# Antibody recognition of a Sarcina SH3 domain-containing protein

The target is an SH3 domain-containing protein from an unclassified Sarcina.

Target sequence, possibly a single domain: MSEFENNENIINDEELDEVAGGRGSSHHWKTVTCHVQRGYLALRSAPAYKRENELDQIYNGHQFKIRPDKRSGAYVWSKYHGIEGWTNSNYSR

Starting antibody Fv, with each chain numbered sequentially: VH: QVQLQESGPGLVKPSETLSLTCTVSGGSLKGYETSWIRQPPGKGLEWIGYIDGIGITNYNPSLKSRVTISVDTAKNQFSLNLNSVTAADTAVYYCARSWLTEGPTNGQYIKEIVWGQGTPVTVSS VL: DIVMTQSPLSLPVTPGEPASMSCRSSQSLLDSNGNTYLDWYLQKPGQSPQLLIYLASNRASGVSDRFSGSGSGTNFTLKISRVEAEDVGVYYCMQLGPDSDTFGPGTKVDIK

Computed backbone of the complex, before any changes:
């Protein structure tokens, strides 16, 4: 696990993270579901819309991970299929 | 320069299968929706179906029992098969490629679509 | 299924004058994110359809600012601020659902 160490605490990917013992921090990866009526939600290399910054495409109903504590405007730090980047948080819950 | 071109026979006999191919040049099919639309002579546009960027198909309910759309990413092509045709299936057939994702503002999508030029198909004995 | 209607079905126009046409859906096209899934296409004589307006009010790339779309819910309007001869053709609205598309019957625009 490319984490860090800890108490009652553990990682990877589905898991659980660099925070100690569930102490109410949003440093955890949270699982969310993509909600788009049509098309896809882009995983982006920067927290802004640019056609050239798409790393991957997340389709409706597919799950991915976010860091709720790492945000820039509407964008939240996300992980999908092992790739990290930004997604527009209006399209996940 | 993305271009789409329909190809296939212009004449099909009743009860046979209409098979059309759309070839994409100057662009990709990955991450796009691909669609078939038709227009009977002198009439309006009718959606046939689309296949999304991950291969899930959606068909017009009135045609669903007879239609199959497929994608061949290696050939940069997608195809329509319509079984058991009748004279009512005489139309110009269009292919289209659509791109739709979130836009630069919250809650907005950007859409781009490219249409083929259309290919006339007549169903006749 | 969503039913789309358009009015008028035939719209004679005079070059230089404004024109307006309507589209109505049997169900709201507004989603929970605030997007309205209604497109407008123009099919000029002998040509493939071309996208004019997407998501109710956004002009597609390369489309003249003489065209504007408005409306939400079930009622939609396409306006041409100054009609030109090349605007002749059939204008279709189309709804985009989560698993379907539906075209309206079209408004045929001709020069008077």
């Amino acid at each position: 696990m490319s984490e860090f160490e800890n108490n009652e605490n553990i990682i990877n990917d589905e898991e659980l993270d660099e925070v100690a013992g569930g102490r109410g921090s949003s440093h955890h990866w949270k699982t969310v579901t993509c909600h788009v009526q049509r098309g896809y939600l882009a995983l982006r290399s920067a927290p802004a819309y640019k056609r050239e910054n798409e790393l991957d495409q997340i389709y409706n109903g597919h799950q991915f991970k976010i860091r709720p504590d790492k945000r820039s405007g509407a964008y939240v730090w996300s992980k999908y299929h092992g790739i990290e980047g930004w997604t527009n948080s209006n399209y996940s819950r | 320069q993305v271009q789409l071109q329909e190809s296939g026979p212009g004449l099909v006999k009743p009860s046979e299968t209409l098979s059309l191919t759309c070839t994409v040049s100057g662009g990709s099919l990955k991450g796009y929706e691909t669609s078939w639309i038709r227009q009977p002579p002198g009439k309006g546009l009718e959606w046939i179906g689309y296949i999304d960027g991950i291969g899930i198909t959606n068909y017009n309910p009135s045609l669903k029992s007879r239609v199959t759309i497929s994608v061949d990413t290696a050939k940069n092509q997608f195809s329509l098969n319509l079984n058991s045709v009748t004279a009512a299936d005489t139309a110009v057939y269009y292919c289209a490629r659509s791109w739709l994702t979130e836009g630069p503002t919250n809650g907005q999508y950007i859409k781009e679509i490219v249409w083929g030029q259309g290919t006339p198909v007549t169903v006749s004995s | 299924d969503i039913v789309m209607t358009q009015s008028p079905l035939s719209l004679p126009v005079t070059p230089g004058e404004p024109a307006s046409m309507s589209c109505r859906s049997s169900q709201s096209l507004l989603d929970s994110n605030g997007n309205t899934y209604l497109d407008w296409y123009l099919q000029k004589p002998g040509q493939s359809p071309q996208l004019l307006i997407y998501l109710a009010s956004n002009r597609a790339s390369g489309v003249s600012d003489r065209f504007s779309g408005s409306g939400s819910g079930t009622n939609f309007t396409l306006k041409i601020s100054r009609v030109e001869a090349e605007d002749v053709g059939v204008y279709y609205c189309m709804q985009l659902g989560p698993d379907s598309d539906t075209f309206g019957p079209g408004t045929k625009v001709d020069i008077k």

All structures and binding changes described here are a model's predictions, not measurements.

## 1. Heavy Gly31His and Glu102Trp, light Asn33Ser

Heavy Glu102, in CDR-H3, forms a salt bridge with target Arg44 and a hydrogen bond to the target Ala42 backbone. Both it and light Asn33 rest against target Tyr91, while heavy Gly31 only grazes the target.

Predicted binding is reduced, so the starting design remains the template. Heavy His31 bonds to target Gln57, and light Ser33 scarcely reaches target Tyr91. Heavy Trp102 gains contacts around target Tyr40 but loses both polar links of the glutamate, a plausible cause that this variant does not isolate.

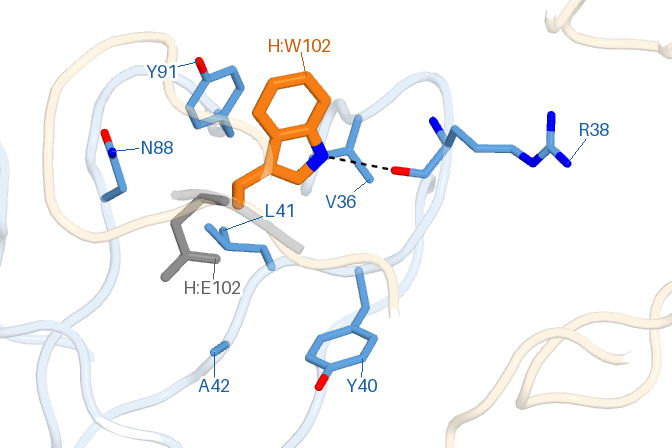
Heavy Glu102Trp near target Val36, Tyr40 and Tyr91, with the old side chain gray, the new one orange and target residues blue. Each close-up shows one of several predicted models, with close polar atoms joined by dashes; some don't hold up in repeat predictions, and the text doesn't count them.

## 2. Heavy Asn106Val

Heavy Asn106, in CDR-H3, brushes target Asn90. Valine leaves predicted binding unchanged. Its contacts with target Ala74 and Asn90 are just as faint, which probably explains the tolerance.

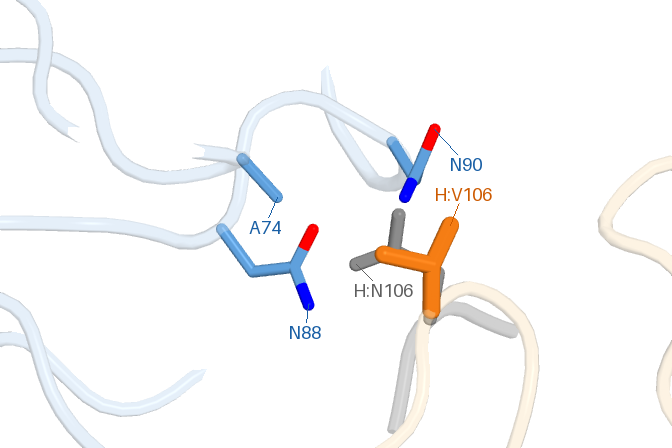
Heavy Asn106Val beside target Ala74, Asn88 and Asn90.

## 3. Heavy Thr101Asn

Heavy Thr101, in CDR-H3, lies against target Tyr40 and bonds to its backbone. The variant ranks level with the template and is not kept. Asparagine trades that bond for hydrogen bonds to target Tyr49 and Glu54, apparently an even exchange.

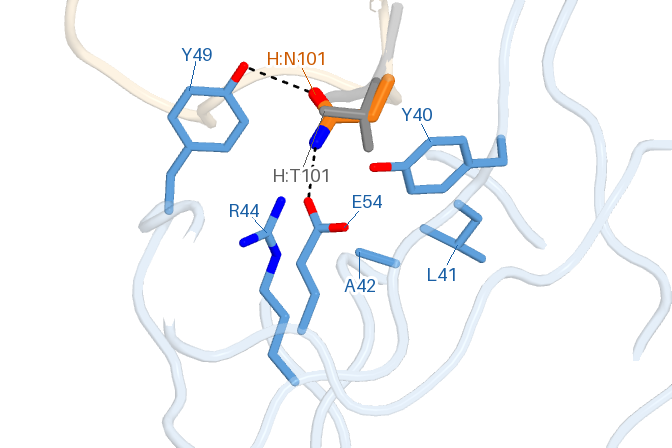
Heavy Thr101Asn among target Tyr40, Tyr49 and Glu54.

## 4. Heavy Tyr50Trp and Ile110Thr, light Ser100Ala

Heavy Tyr50, in CDR-H2, and the backbone of light Ser100 both hydrogen-bond to target Arg38. Heavy Ile110 leans on target Tyr49.

Computed binding goes down. Heavy Trp50 still touches the arginine, but both hydrogen bonds disappear, and heavy Thr110 hardly reaches target Tyr49. Any of these losses may outweigh the contacts gained elsewhere.

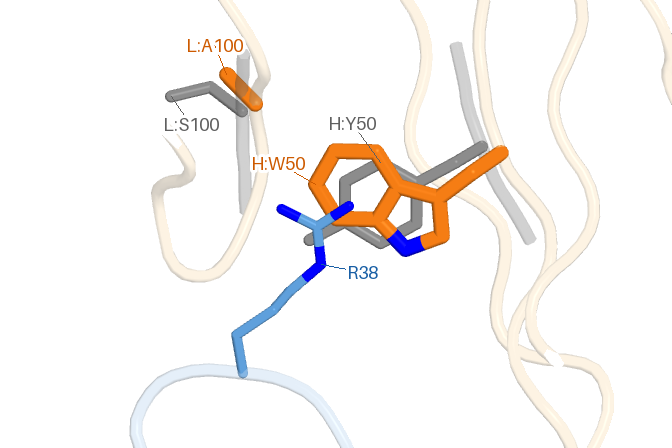
Heavy Tyr50Trp and light Ser100Ala around target Arg38.

## 5. Heavy Tyr50Asp

Heavy Tyr50 offers target Arg38 both packing and a hydrogen bond. Aspartate is predicted to destabilize the complex, although it forms a salt bridge in their place. The arginine already pairs with heavy Glu33 and light Asp101, so another carboxylate may be worth less than the bond it replaces.

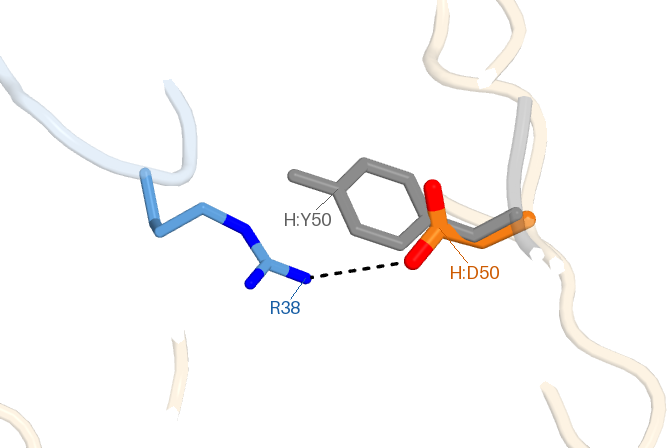
Heavy Tyr50Asp beside target Arg38.

## 6. Heavy Glu112Arg

Heavy Glu112, in CDR-H3, makes a salt bridge with target Arg51. With the charge reversed, the variant ranks lower. The bridge is gone, and some light-chain contacts with target Gln37 and Tyr91 lapse too. Turning an ion pair into neighboring positive charges is the likely cost.

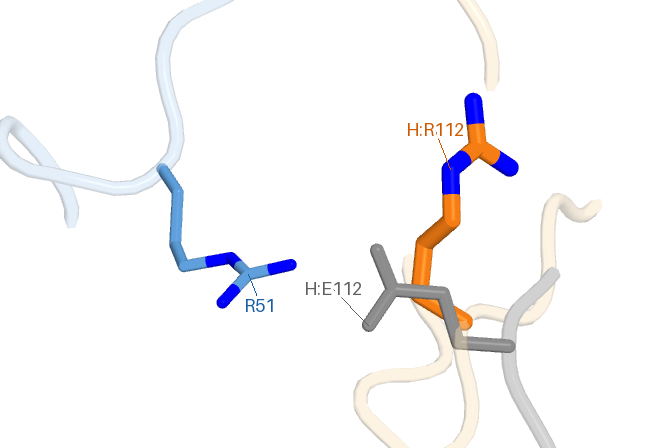
Heavy Glu112Arg near target Arg51.

## 7. Light Asp31Asn

Light Asp31, in CDR-L1, sits against target Gln37. Computed binding holds steady, and the template is retained. Asparagine hydrogen-bonds to target His35 and Gln37, but such bonds may do little more than replace those made with water.

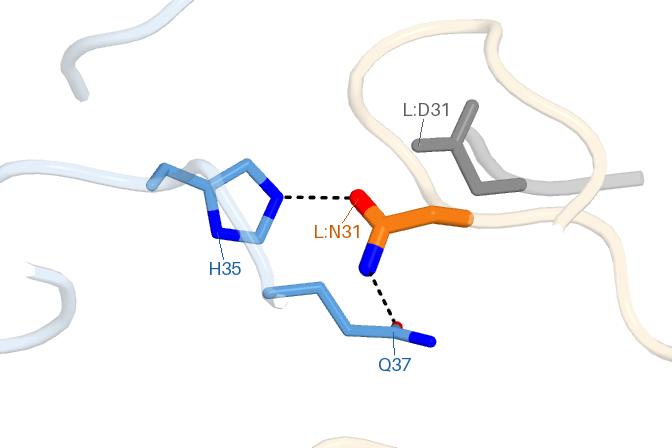
Light Asp31Asn with target His35 and Gln37.

## 8. Heavy Tyr50Asn, Gly53Ala and Gly107Thr

Heavy Tyr50 bonds to target Arg38, while heavy Gly53 and Gly107 skim target Tyr59 and Tyr91, respectively. By the model, this variant is less likely to bind.

Heavy Ala53 gains packing against target Tyr59, and heavy Thr107 remains peripheral. Heavy Asn50 seems too short to hold the arginine, although the three effects cannot be separated.

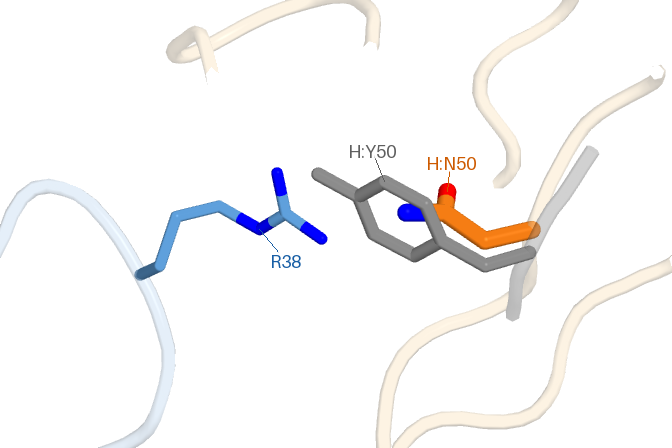
Heavy Tyr50Asn near target Arg38.

## 9. Heavy Tyr109Met

Heavy Tyr109, in CDR-H3, presses against target Val36 and Tyr91. Predicted binding is improved, and this variant becomes the template.

Methionine keeps only the packing with target Tyr91, while light Ser32 gains a hydrogen bond to target Arg93. A slim, flexible hydrophobic chain may fit here more easily than a ring, though the contacts alone do not explain the gain.

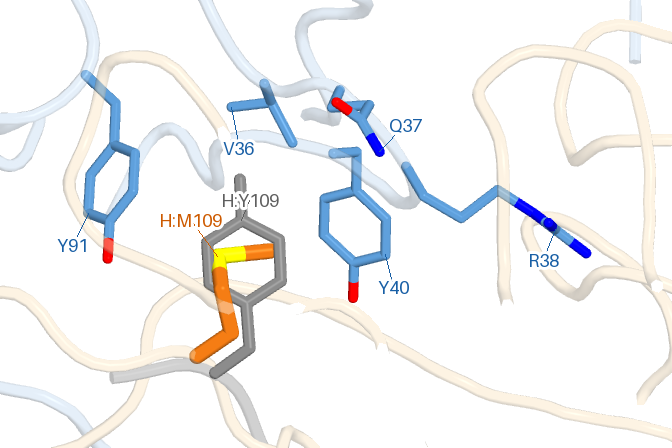
Heavy Tyr109Met among target Val36, Tyr40 and Tyr91.

## 10. Heavy Tyr50His

Heavy Tyr50 still lies against target Arg38 and bonds to it. Predicted binding is unchanged with histidine, so tyrosine stays. The smaller ring gives up the packing but keeps the hydrogen bond, suggesting that the bond matters more.

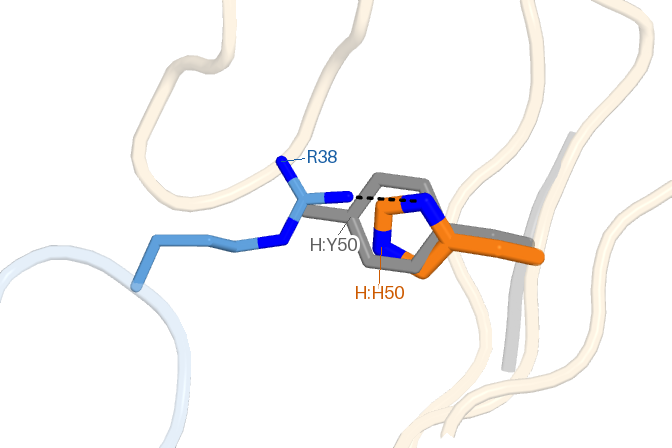
Heavy Tyr50His beside target Arg38.

## 11. Light Gly97Arg

Light Gly97, in CDR-L3, bonds to target Arg38 through its backbone. The substitution reduces predicted binding. The new arginine makes only glancing contacts, and target Arg38 loses its bonds to this position and heavy Tyr50, while gaining one from light Leu96. A bulky cation probably disturbs the network around the target's own positive charge.

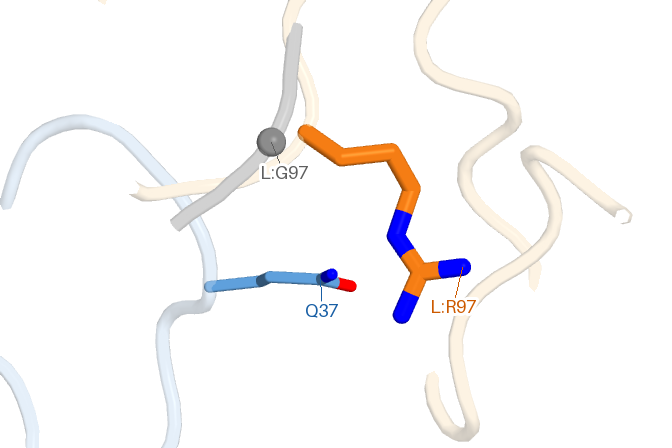
Light Gly97Arg near target Gln37.

## 12. Light Tyr37Thr

Light Tyr37, in CDR-L1, supports target Gln37 and Arg38. The threonine variant ranks lower. The short side chain makes no lasting target contact, and the backbone bonds from light Leu96 and Gly97 to those residues vanish. The ring likely helps hold this target loop in place.

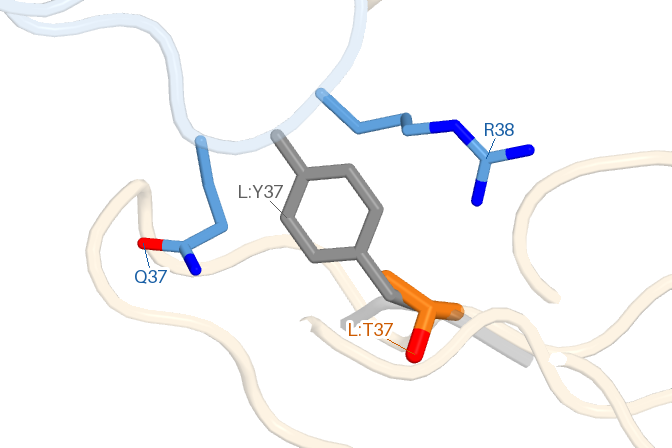
Light Tyr37Thr with target Gln37 and Arg38.

## 13. Heavy Asn106Gly and Met109Trp, light Tyr37Trp

In the current template, heavy Asn106 bonds to target Asn90, heavy Met109 meets target Tyr91, and light Tyr37 abuts target Gln37 and Arg38. Together the substitutions send computed binding down.

Heavy Gly106 loses the bond, heavy Trp109 spreads over more of the target, and light Trp37 keeps the same partners. Crowding by the tryptophans or a looser loop could be responsible.

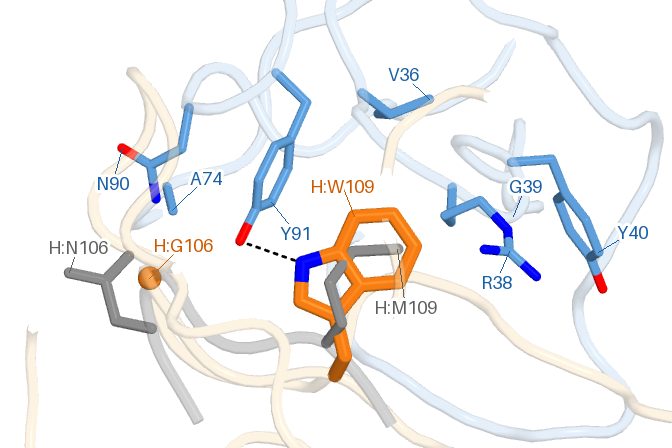
Heavy Met109Trp and Asn106Gly with target Val36, Tyr40, Asn90 and Tyr91.

## 14. Heavy Gly103Arg

Heavy Gly103, in CDR-H3, just reaches target Tyr49. The model finds the variant less likely to bind. Arginine finds no firm partner, and heavy Asn106 loses its bond to target Asn90. The loop may depend on glycine's small size or backbone freedom.

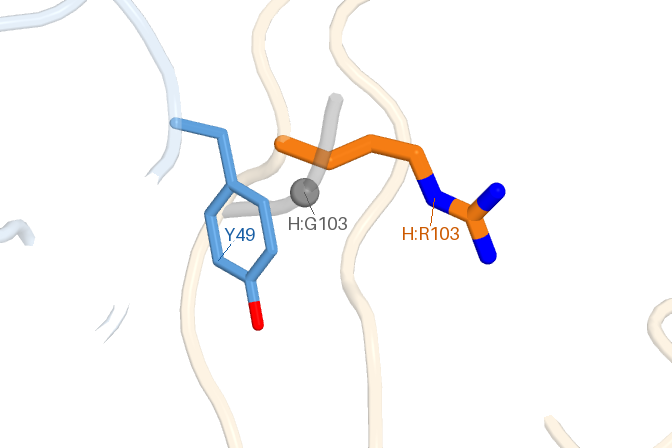
Heavy Gly103Arg beside target Tyr49.

## 15. Heavy Glu102Asp

Heavy Glu102 nestles among target Leu41, Ala42, Asn88 and Tyr91, pairing with target Arg44 and bonding to the Ala42 backbone. Computed binding goes up, and aspartate joins heavy Met109 in the template.

The salt bridge and hydrogen bonds all persist, and only the packing against target Ala42 is lost. The shorter acid may make the same links while giving up less flexibility.

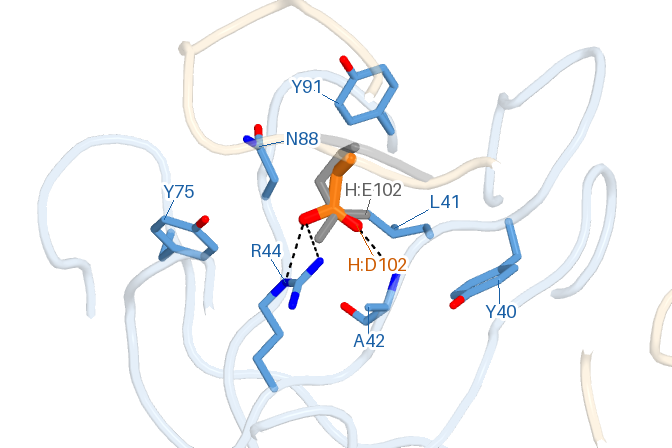
Heavy Glu102Asp among target Leu41, Ala42, Arg44 and Tyr91.

## 16. Heavy Tyr50Gln, Leu100Ile and Asn106Pro

Heavy Tyr50 and Asn106 bond to target Arg38 and Asn90, respectively. Heavy Leu100, in CDR-H3, covers target Arg38 and Gly39 and pairs backbone to backbone with target Tyr40. The combination is predicted to stabilize the complex, and all three substitutions enter the template.

Heavy Gln50 preserves the bond to the arginine, and heavy Ile100 repeats leucine's contacts. Heavy Pro106 rests on target Ala74, with its backbone bonded to target Asn88 and Asn90. Proline may stiffen the loop in a useful shape, but the credit belongs to the set.

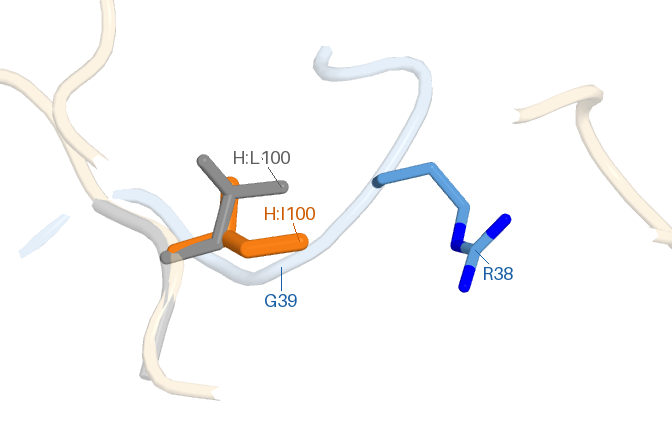
Heavy Leu100Ile beside target Arg38 and Gly39.

## 17. Heavy Ile54Phe

Heavy Ile54, in CDR-H2, contacts target Tyr59. The variant ranks about the same and is not adopted. Phenylalanine keeps that contact and extends to target His62, but the added surface seems to contribute little.

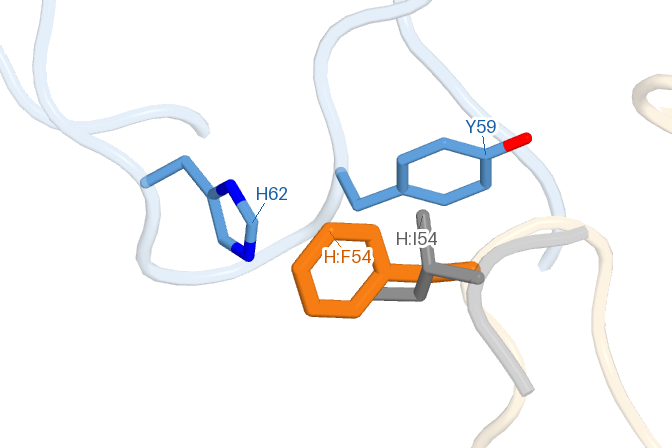
Heavy Ile54Phe with target Tyr59 and His62.

## 18. Heavy Asp102Leu

Heavy Asp102 pairs with target Arg44 and bonds to the target Ala42 backbone. Predicted binding is sharply reduced. Leucine still fits against target Leu41, Asn88 and Tyr91, yet makes none of the polar links. Because the two side chains are similar in shape, the missing carboxylate is the probable cause.

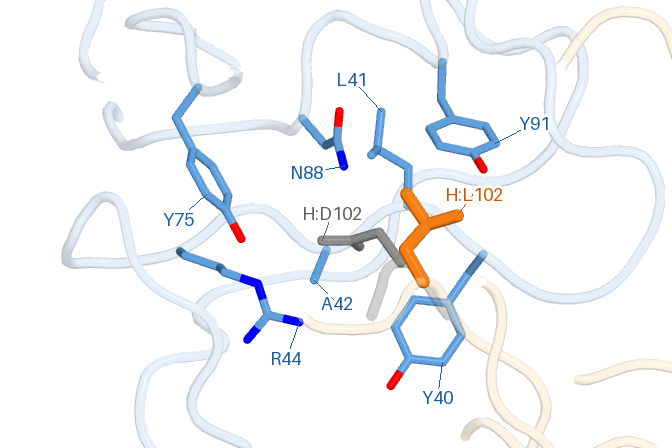
Heavy Asp102Leu among target Leu41, Ala42, Arg44 and Tyr91.

## What the target wants from a binder

The best design is variant 16, which carries heavy Tyr50Gln, Leu100Ile, Glu102Asp, Asn106Pro and Tyr109Met. It ranks far above the starting design, and its interface is predicted with confidence.

Final sequence: VH: QVQLQESGPGLVKPSETLSLTCTVSGGSLKGYETSWIRQPPGKGLEWIGQIDGIGITNYNPSLKSRVTISVDTAKNQFSLNLNSVTAADTAVYYCARSWITDGPTPGQMIKEIVWGQGTPVTVSS VL: DIVMTQSPLSLPVTPGEPASMSCRSSQSLLDSNGNTYLDWYLQKPGQSPQLLIYLASNRASGVSDRFSGSGSGTNFTLKISRVEAEDVGVYYCMQLGPDSDTFGPGTKVDIK

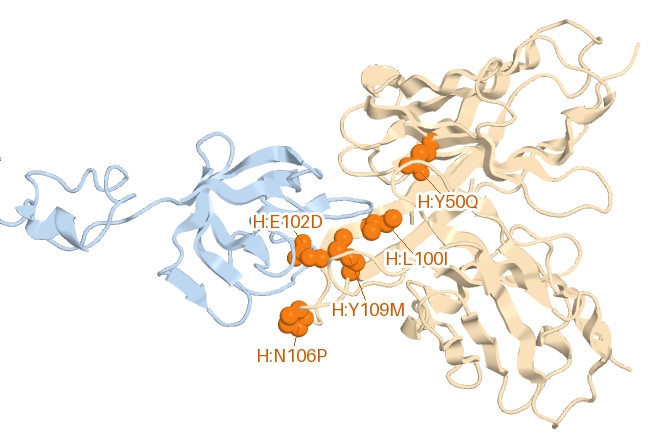
The final complex, with the target pale blue, the binder pale orange and side chains that differ from the start as orange spheres.

The predictions favor acidic partners for three target arginines. Target Arg44 pairs with heavy position 102, preferably an aspartate, and target Arg51 with heavy Glu112. Target Arg38 pairs with heavy Glu33 and light Asp101. It is best served when heavy position 50 also supplies a neutral hydrogen-bonding side chain, such as tyrosine, histidine or glutamine, with an aromatic ring at light position 37 and glycine at light position 97.

Along CDR-H3, the favored design pairs the backbone of heavy Ile100 with target Tyr40, keeps heavy Gly103, and sets a flexible methionine at heavy position 109 against target Tyr91. Heavy Gln50, Ile100 and Pro106 are supported only as a group.

The predictions argue against removing the acids at heavy positions 102 and 112, adding one at heavy position 50, shrinking light Tyr37, or putting arginine in place of heavy Gly103 or light Gly97. Extra contacts at the rim, as tried at light position 31 and heavy position 54, bring no computed advantage.